The target is the UPF0235 protein E6J09_14225 from unclassified Chloroflexota.

Target sequence: MADRLRVTIRVVPRAREDRLDGMRAGRLVVRVRAAPERGAANRAVQAAIATALGVRASEVRIEQGEASRDKVVSLPPSAAPRLDRLMK

Starting nanobody, numbered sequentially along its chain: EVQLVESGGGLVQPGGSLRLSCAASGFTFGDYVMSWVRQAPGKGLEWVATISDDGNYKDYVDSVQGRFTISRDNAKKSLYLQMNSLRAEDTAVYYCARRNLSVIISGSAYDKRGQGTLVTVSS

Predicted structure:
């Protein structure tokens, strides 16, 4: 059994703050201040998810869509309870 | 084959307590995140609580926070929901659910669910 939680996200760059903004169309919306340039936005996405879900940024892995606003990320299973609260 | 069997439901008065149990078989229980979900009459499924695979992380829907406690015993392959200070709006069929760890899609957060146990909170 895979021991990581996988979630589809939609990244909104150049936002006013870094935060998770709930579910839309089956995707977790992640707002980041960073410009859409791949490296800066991706680091901001990892940090925002880590903060919201109570894990370390290094534990948030971008598995698909590294250069896309639509990404698949993986998380440790410890993130699942807080993620489920966000998805309600 | 995967089975989840809920028990412990019944009729209680407002302010009462119930403890729900879920017996799991057919899979390595300790490898899975587990949830309780409920369905009130005429409503859709509502997420209630989730517990991590090792039992160390838990979270709840706002309406049950402070009243319900999710727990698990991996050695007994069992999931529990202690429900205190029950209210009429807690009336529902309660389901034990195995969390889908794959990509989130609408309506597919769970890959297995039991048949449910009815909780009725009524004067």
């Amino acid at each position: 059994m895979a021991d990581r939680l996988r979630v589809t996200i939609r990244v909104v760059p150049r936002a006013r703050e870094d935060r998770l903004d709930g579910m839309r169309a089956g995707r977790l919306v992640v707002r980041v201040r960073a410009a859409p340039e791949r490296g800066a936005a991706n680091r901001a996405v990892q940090a925002a998810i880590a903060t919201a879900l109570g894990v370390r940024a290094s534990e948030v892995r971008i598995e698909q869509g590294e250069a896309s606003r639509d990404k698949v990320v993986s998380l440790p299973p410890s993130a699942a309870p807080r993620l489920d609260r966000l998805m309600k | 084959e995967v089975q989840l069997v809920e028990s412990g439901g019944g009729l209680v008065q407002p302010g009462g307590s119930l403890r729900l149990s879920c017996a799991a078989s057919g899979f390595t229980f300790g490898d899975y995140v587990m949830s309780w979900v409920r369905q009130a009459p005429g409503k859709g499924l509502e997420w209630v609580a989730t517990i991590s695979d090792d039992g160390n992380y838990k979270d709840y829907v706002d309406s049950v926070q402070g009243r319900f406690t999710i727990s698990r015993d991996n050695a007994k392959k069992s999931l529990y929901l202690q429900m205190n200070s029950l209210r009429a709006e807690d009336t529902a069929v309660y389901y034990c659910a195995r969390r889908n760890l794959s990509v989130i899609i609408s309506g597919s957060a769970y890959d297995k669910r039991g048949q449910g146990t009815l909780v009725t909170v009524s004067s």

All structures here are computed models, and all binding outcomes are predictions drawn from them rather than measurements.

With I51R/Y57N/R99Y/V103E introduced, the binder's predicted affinity falls sharply, and the starting design remains the current lead. The mutant has no reliable binding mode. In the lead, binder R99 in CDR3 forms a salt bridge with target D84, and binder Y57 in CDR2 rests against target S78 and P81, while binder I51 and V103 only graze the surface. Tyrosine cannot supply arginine's charge, which may be part of the damage.

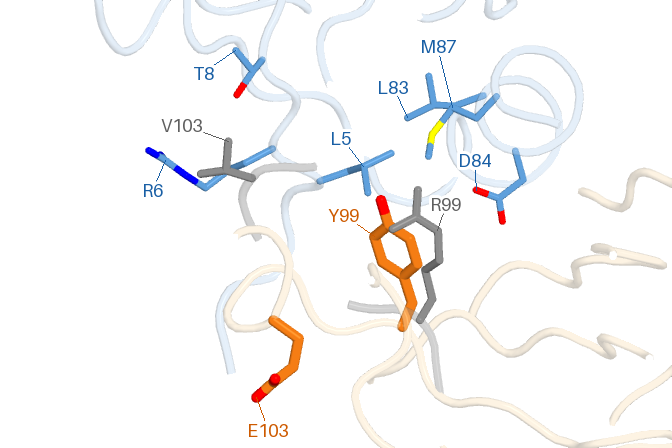
R99Y and V103E are overlaid on the lead's pose, with old side chains gray, new ones orange, and target residues including R6, T8 and D84 blue. Throughout, dashed lines are the polar contacts of just the one model drawn; the text goes by what most predictions agree on, which may be fewer bonds.

Against the current lead, D31Y/T50Y/S52F/I104Q likely loses heavily on predicted binding and cannot be placed with confidence. Binder T50 normally nestles against A80, P81 and D84 of a target helix, hydrogen bonding to D84, with binder S52 close by. Aromatic rings at both positions may crowd this spot. Binder I104 also trades a hydrophobic side chain, suited to its contact with target V7, for a polar one.

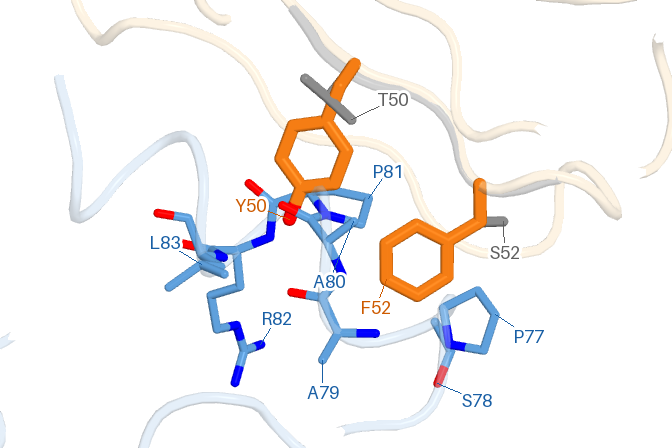
T50Y and S52F are overlaid on the lead's pose beside target residues P77 through L83.

When Y57S/S102D is modeled, the complex is stabilized, and this mutant becomes the current lead. Binder S57 keeps the tyrosine's contacts with target S78 and P81 and adds a hydrogen bond to the S78 backbone. Binder S102 only brushed target R6, whereas the negatively charged D102 forms a salt bridge with it. Either new interaction, or both, could explain the gain.

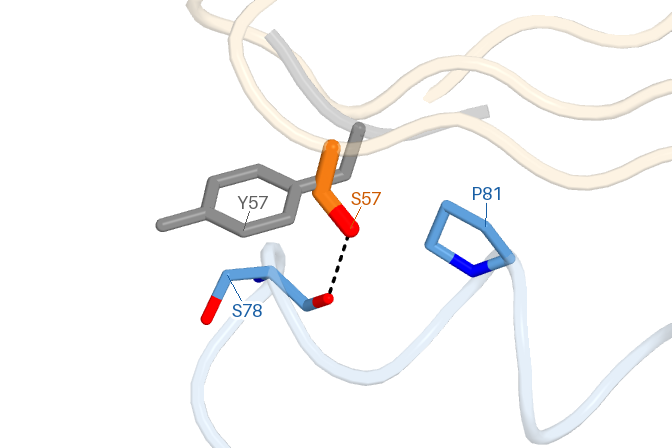
Y57S is shown with target S78 and P81.

As a result of S35T/T50V/D53G/S57Y, much predicted affinity is lost, and no dependable pose emerges. Valine matches binder T50 in size but lacks the hydroxyl to bond with target D84. Glycine removes the binder D53 side chain beside target P77, and S57Y undoes part of the previous step. Binder S35 had only a faint contact with target D84. Lost hydrogen bonds are a plausible cause.

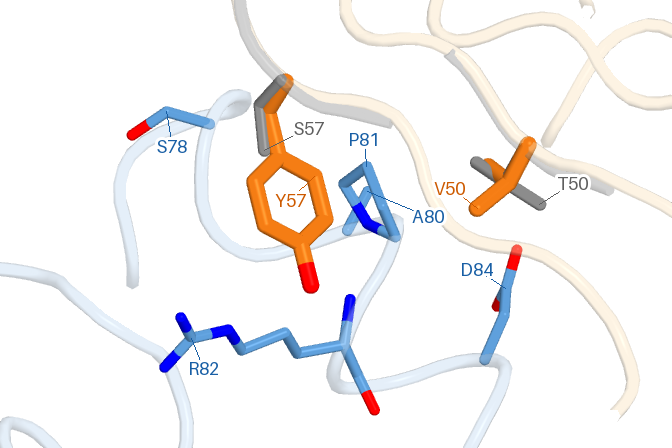
S57Y and T50V are overlaid on the lead's pose near target S78, P81 and D84.

The S57G/R99G mutant is predicted to engage the target far less strongly than the current lead, without a settled orientation. Both side chains disappear, from binder S57, which bonded to the backbone of target S78, and from binder R99, which paired with target D84. Glycine also makes loops more flexible, which may compound the loss.

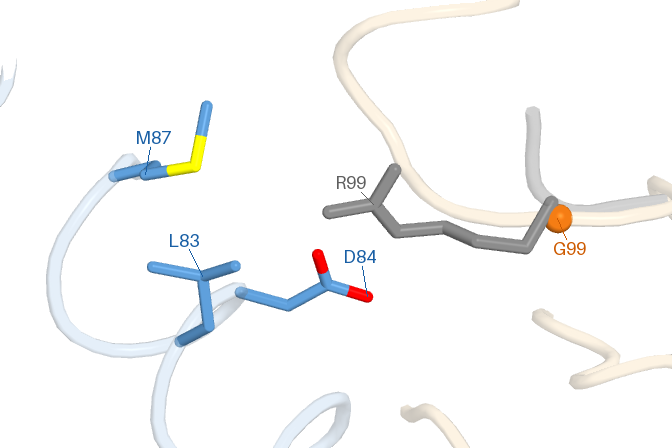
R99G is overlaid on the lead's pose near target L83, D84 and M87.

Here's the takeaway for S52K/R99K/L101G/V103Q: predicted binding deteriorates badly, leaving the binder's placement uncertain. Lysine keeps the charge of binder R99 but may lack the reach and geometry to pair with target D84. In the lead, binder L101 and V103 hydrogen bond to target R6 backbone to backbone, and a flexible glycine could loosen that pairing. Binder S52, small and only lightly engaged, also becomes long and charged, so the blame cannot be assigned.

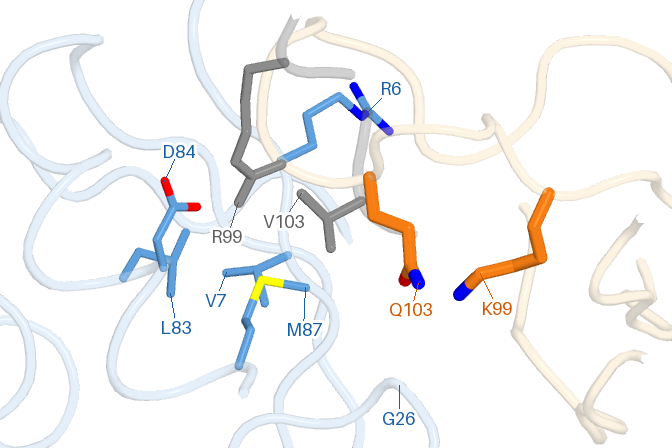
V103Q and R99K are shown with target R6, V7, D84 and M87.

With D31S/D53P/L101P/I105L introduced, predicted affinity rises, and all four changes pass into a new lead. Binder P53 retains the contact with target P77 and adds one with A2. Binder P101 still lies against target D3, although the backbone bond from this position to target R6 is absent in this model. Binder S31 and L105 pick up glancing contacts. Proline restricts backbone motion, so the gain may come from holding CDR2 and CDR3 near their bound shapes.

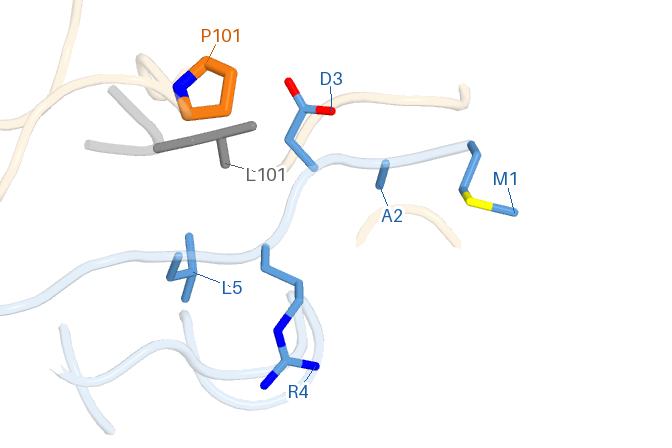
L101P is shown with target residues M1 through L5.

Against the current lead, S31K/D59E/R99Y/L105I is expected to lose on binding by a wide margin, and its pose is unresolved. Two salt bridges are at stake. Binder R99 loses the charge that pairs with target D84, and binder D59, which meets target P81 and pairs with R85, grows by one carbon. These seem likelier causes than the changes at the lightly engaged binder positions 31 and 105.

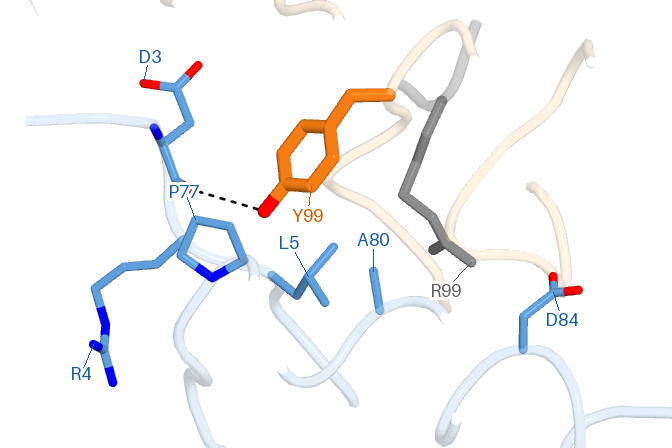
R99Y is shown with target L5, A80 and D84 among the surrounding residues.

When T50V/P53Y/P101V/Y110F is modeled, the complex is severely destabilized and has no trustworthy arrangement. In the lead, binder T50 and Y110 both hydrogen bond to target D84. Valine and phenylalanine keep roughly the same shapes without the hydroxyls, which could leave that carboxylate short of partners. The mutant also gives up both binder prolines, which lay against target A2, P77 and D3.

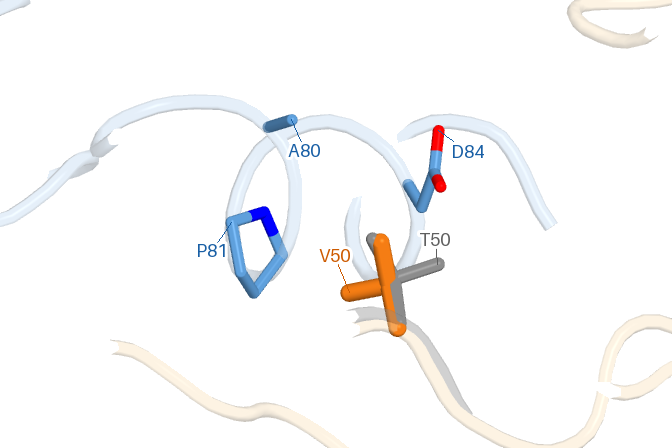
T50V is overlaid on the lead's pose next to target A80, P81 and D84.

As a result of S57G/R99N/L105D/S106T, a great deal of predicted affinity is lost, along with any clear pose. Asparagine is short and neutral, so it cannot reproduce the salt bridge from binder R99 to target D84. Binder S57 again loses its side chain near target S78, and L105D puts a charge where leucine skimmed target R6 and M87. Binder S106 had only marginal contacts.

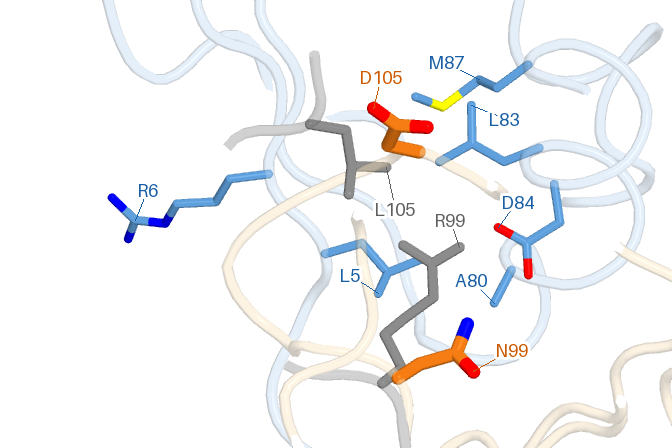
L105D and R99N are overlaid on the lead's pose near target R6, D84 and M87.

The S31N/P53D/K58T/I104T mutant is predicted to engage the target about as strongly as the current lead, which stays in place. Binder N31 and D53 hydrogen bond to the backbones of target M1 and A2, respectively. Binder T104 reaches target V7 and V72 as well as R6, while binder position 58 stays peripheral. The added contacts do not explain the tie, though losing the rigidity of binder P53 might offset them.

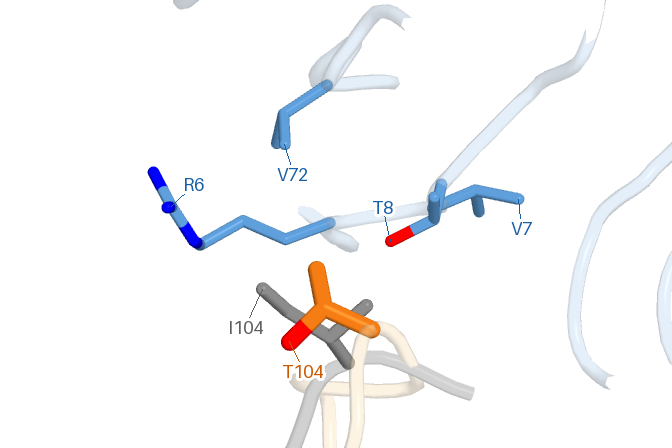
I104T is shown with target R6, V7, T8 and V72.

Here's the takeaway for T50F/P101R/V103E/L105A: predicted binding deteriorates steeply, and no convincing complex forms. Phenylalanine brings bulk to binder position 50 and cannot replace threonine's hydrogen bond to target D84. Binder R101 and E103 might look complementary to nearby target D3 and R6, but whatever they offer does not rescue this combination. Binder L105 had little contact to lose.

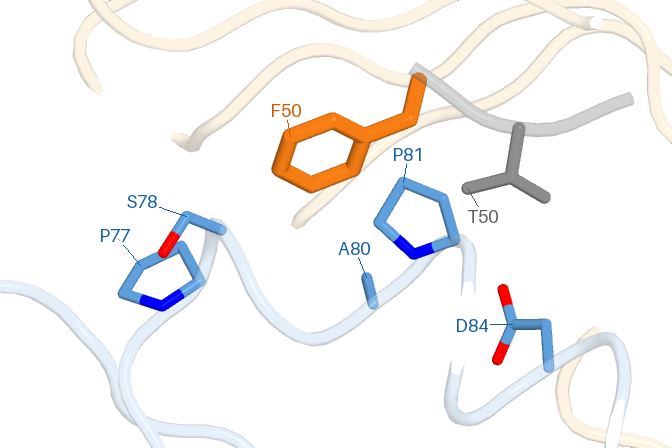
T50F is shown with target P77, S78, A80, P81 and D84.

With S31N/S57P/L105I/G107S introduced, predicted affinity holds steady, and the lead is unchanged. Binder P57 stays against target S78 and P81 without serine's hydrogen bond, while binder N31 gains a bond to the backbone of target M1. Binder positions 105 and 107 make little or no contact before or after. The bond to target S78 therefore appears dispensable, or at least replaceable.

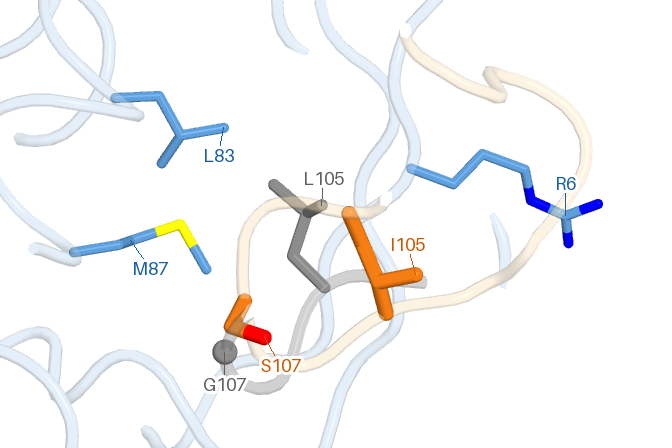
L105I and G107S are shown with target R6, L83 and M87.

Against the current lead, S31V/T50W/G107F/Y110K likely loses by a long way on predicted binding, with no reliable fit to the target. Tryptophan is probably too large for the space binder T50 occupies against the target helix, and binder Y110, another hydrogen bond partner of target D84, is replaced too. G107F adds further bulk where the binder passed close to target M87.

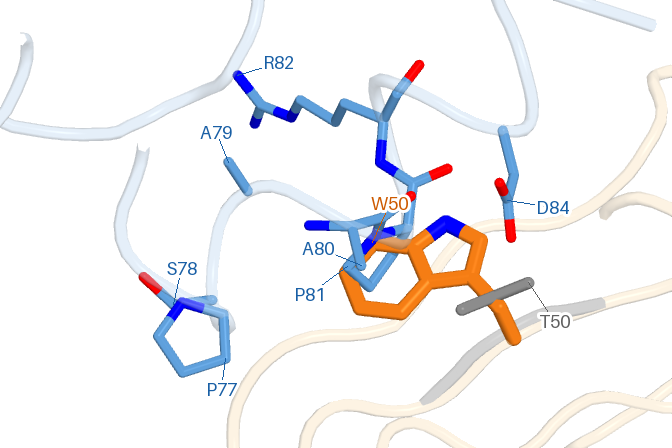
T50W is overlaid on the lead's pose near target A80, P81 and D84.

When S31G/V33A/S57N/I104T is modeled, the complex is stabilized, and the mutant takes over as lead. Binder T104 extends its contacts from target R6 to V7 and V72. Nearby, binder R99, D102 and V103 gain close contacts with target D84, R6 and V7, respectively. Binder N57 still meets target S78 and P81 without the hydrogen bond, binder A33 eases away from target A80, and binder G31 stays marginal. A better seated CDR3 is a plausible explanation, but I104T also appeared in a tie and cannot take sole credit.

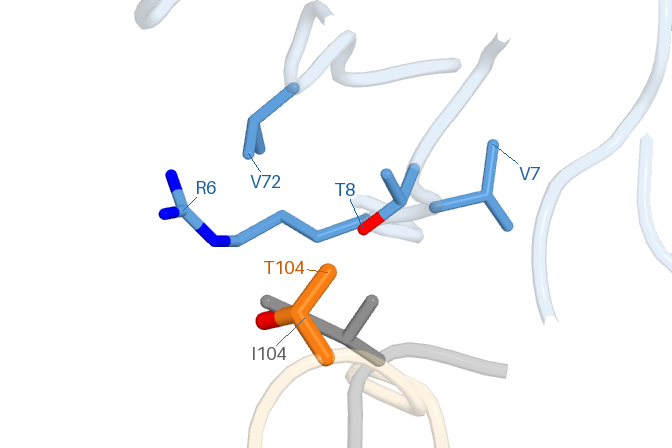
I104T is shown beside target strand residues R6, V7, T8 and V72.

As a result of T50K/Y110K, predicted affinity drops drastically, and the pose becomes indeterminate. Lysines near target D84 might seem attractive, but that acid already pairs with binder R99. Binder Y110 only skims it in this lead, so suspicion falls mainly on putting a long, charged side chain into the snug, hydrogen-bonded site of binder T50.

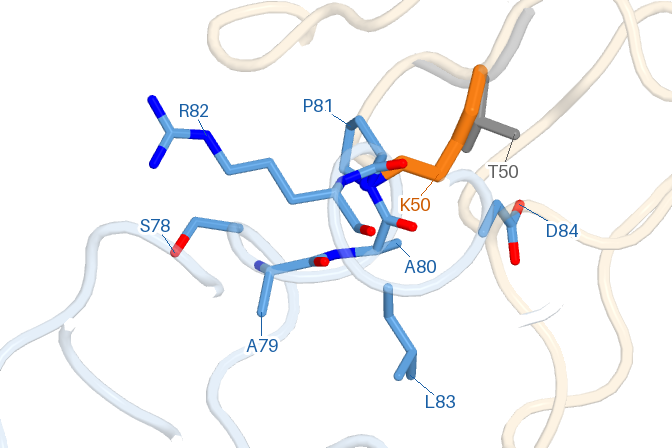
T50K is overlaid on the lead's pose beside target residues S78 through D84.

The G31N/P101L/V103G/S108R mutant is predicted to engage the target less strongly than the current lead. Binder positions 101 and 103 keep their backbone bonds to target R6, but G103 lacks valine's hydrophobic contacts with target V7 and M87, and binder D102 sits less closely against target R6. Binder N31 meets target A2, while binder R108 finds no steady partner. Lost packing and a looser CDR3 may account for the decline.

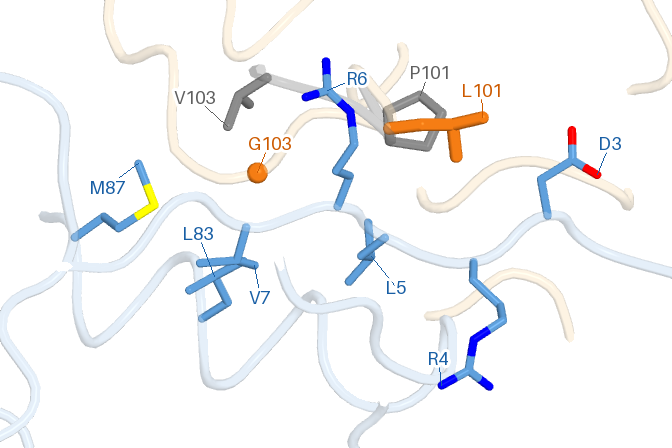
P101L and V103G are shown with target D3, R6, V7 and M87.

Here's the takeaway for G31N/P53D/N57S/P101L: predicted binding deteriorates greatly. Binder S57 regains its hydrogen bond to target S78, and binder L101 keeps the proline's contacts. However, binder D53 no longer reaches target A2, binder V61 loses target K88, and binder D102 and T104 lose close contact with target R6, although T104 gains target T8. These shifts only partly explain so large a drop, and removing both prolines may also cost rigidity.

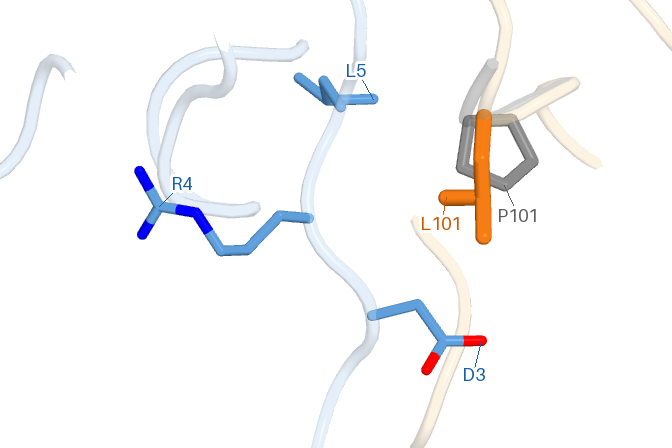
P101L is shown with target D3, R4 and L5.

With A33Y/N57L/D59M/T104I introduced, predicted affinity falls far below the lead's, and no credible pose remains. Methionine cannot preserve the salt bridge from binder D59 to target R85, and tyrosine at binder position 33 may crowd target A80. Binder N57, against target S78 and P81, turns hydrophobic as well. T104I restores a residue that earlier leads tolerated, so it seems unlikely to explain the collapse alone.

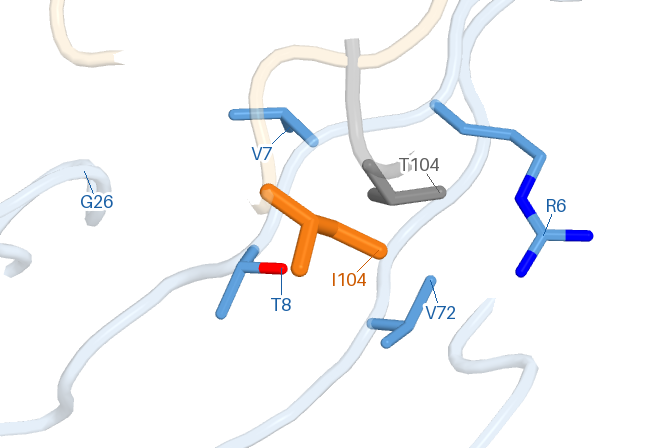
T104I is shown with target R6, V7, T8, G26 and V72.

The best design overall is the lead established by S31G/V33A/S57N/I104T. It differs from the starting nanobody by D31G/V33A/D53P/Y57N/L101P/S102D/I104T/I105L and is predicted to bind far better, with a confidently modeled interface.

Final sequence: EVQLVESGGGLVQPGGSLRLSCAASGFTFGGYAMSWVRQAPGKGLEWVATISPDGNNKDYVDSVQGRFTISRDNAKKSLYLQMNSLRAEDTAVYYCARRNPDVTLSGSAYDKRGQGTLVTVSS

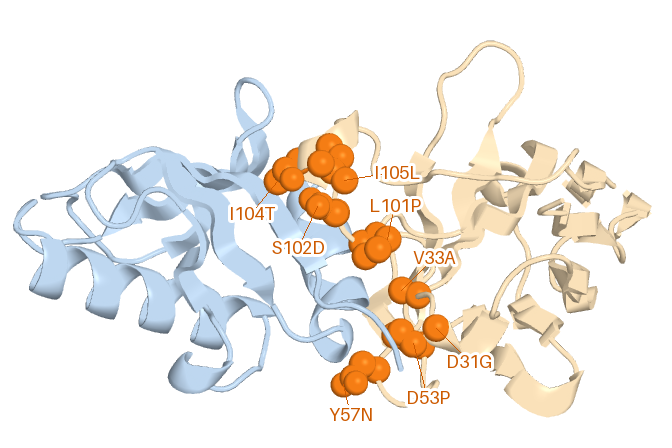
The whole final complex is shown with the target pale blue, the binder pale orange, and side chains that differ from the start as orange spheres.

The predictions favor a binder that holds both the target helix around D84 and the target strand around R6. At the helix, they favor a small hydroxyl-bearing threonine at binder position 50 and arginine at 99, both directed at target D84, which binder S35 also hydrogen bonds in the final model. Acidic binder D59 and D62 pair with target R85, while binder W47 and V61 provide hydrophobic packing. Every mutant that replaces binder T50, R99 or D59 fares far worse, even with a conservative substitute, although none of these changes is tested alone.

Along the strand, the predictions favor a CDR3 that pairs its backbone with target R6, with an acid at binder position 102 for that arginine, valine at 103 against target V7 and M87, and threonine at 104 reaching target V7 and V72. Prolines at binder positions 53 and 101 appear helpful, and small residues at 31 and 33 fit well. Binder position 57 is more forgiving, accepting serine, proline or asparagine. The things to avoid are bulk, charge or loss of the hydroxyl at binder position 50, disruption of the salt bridges to the helix, and glycine at CDR3 contact positions.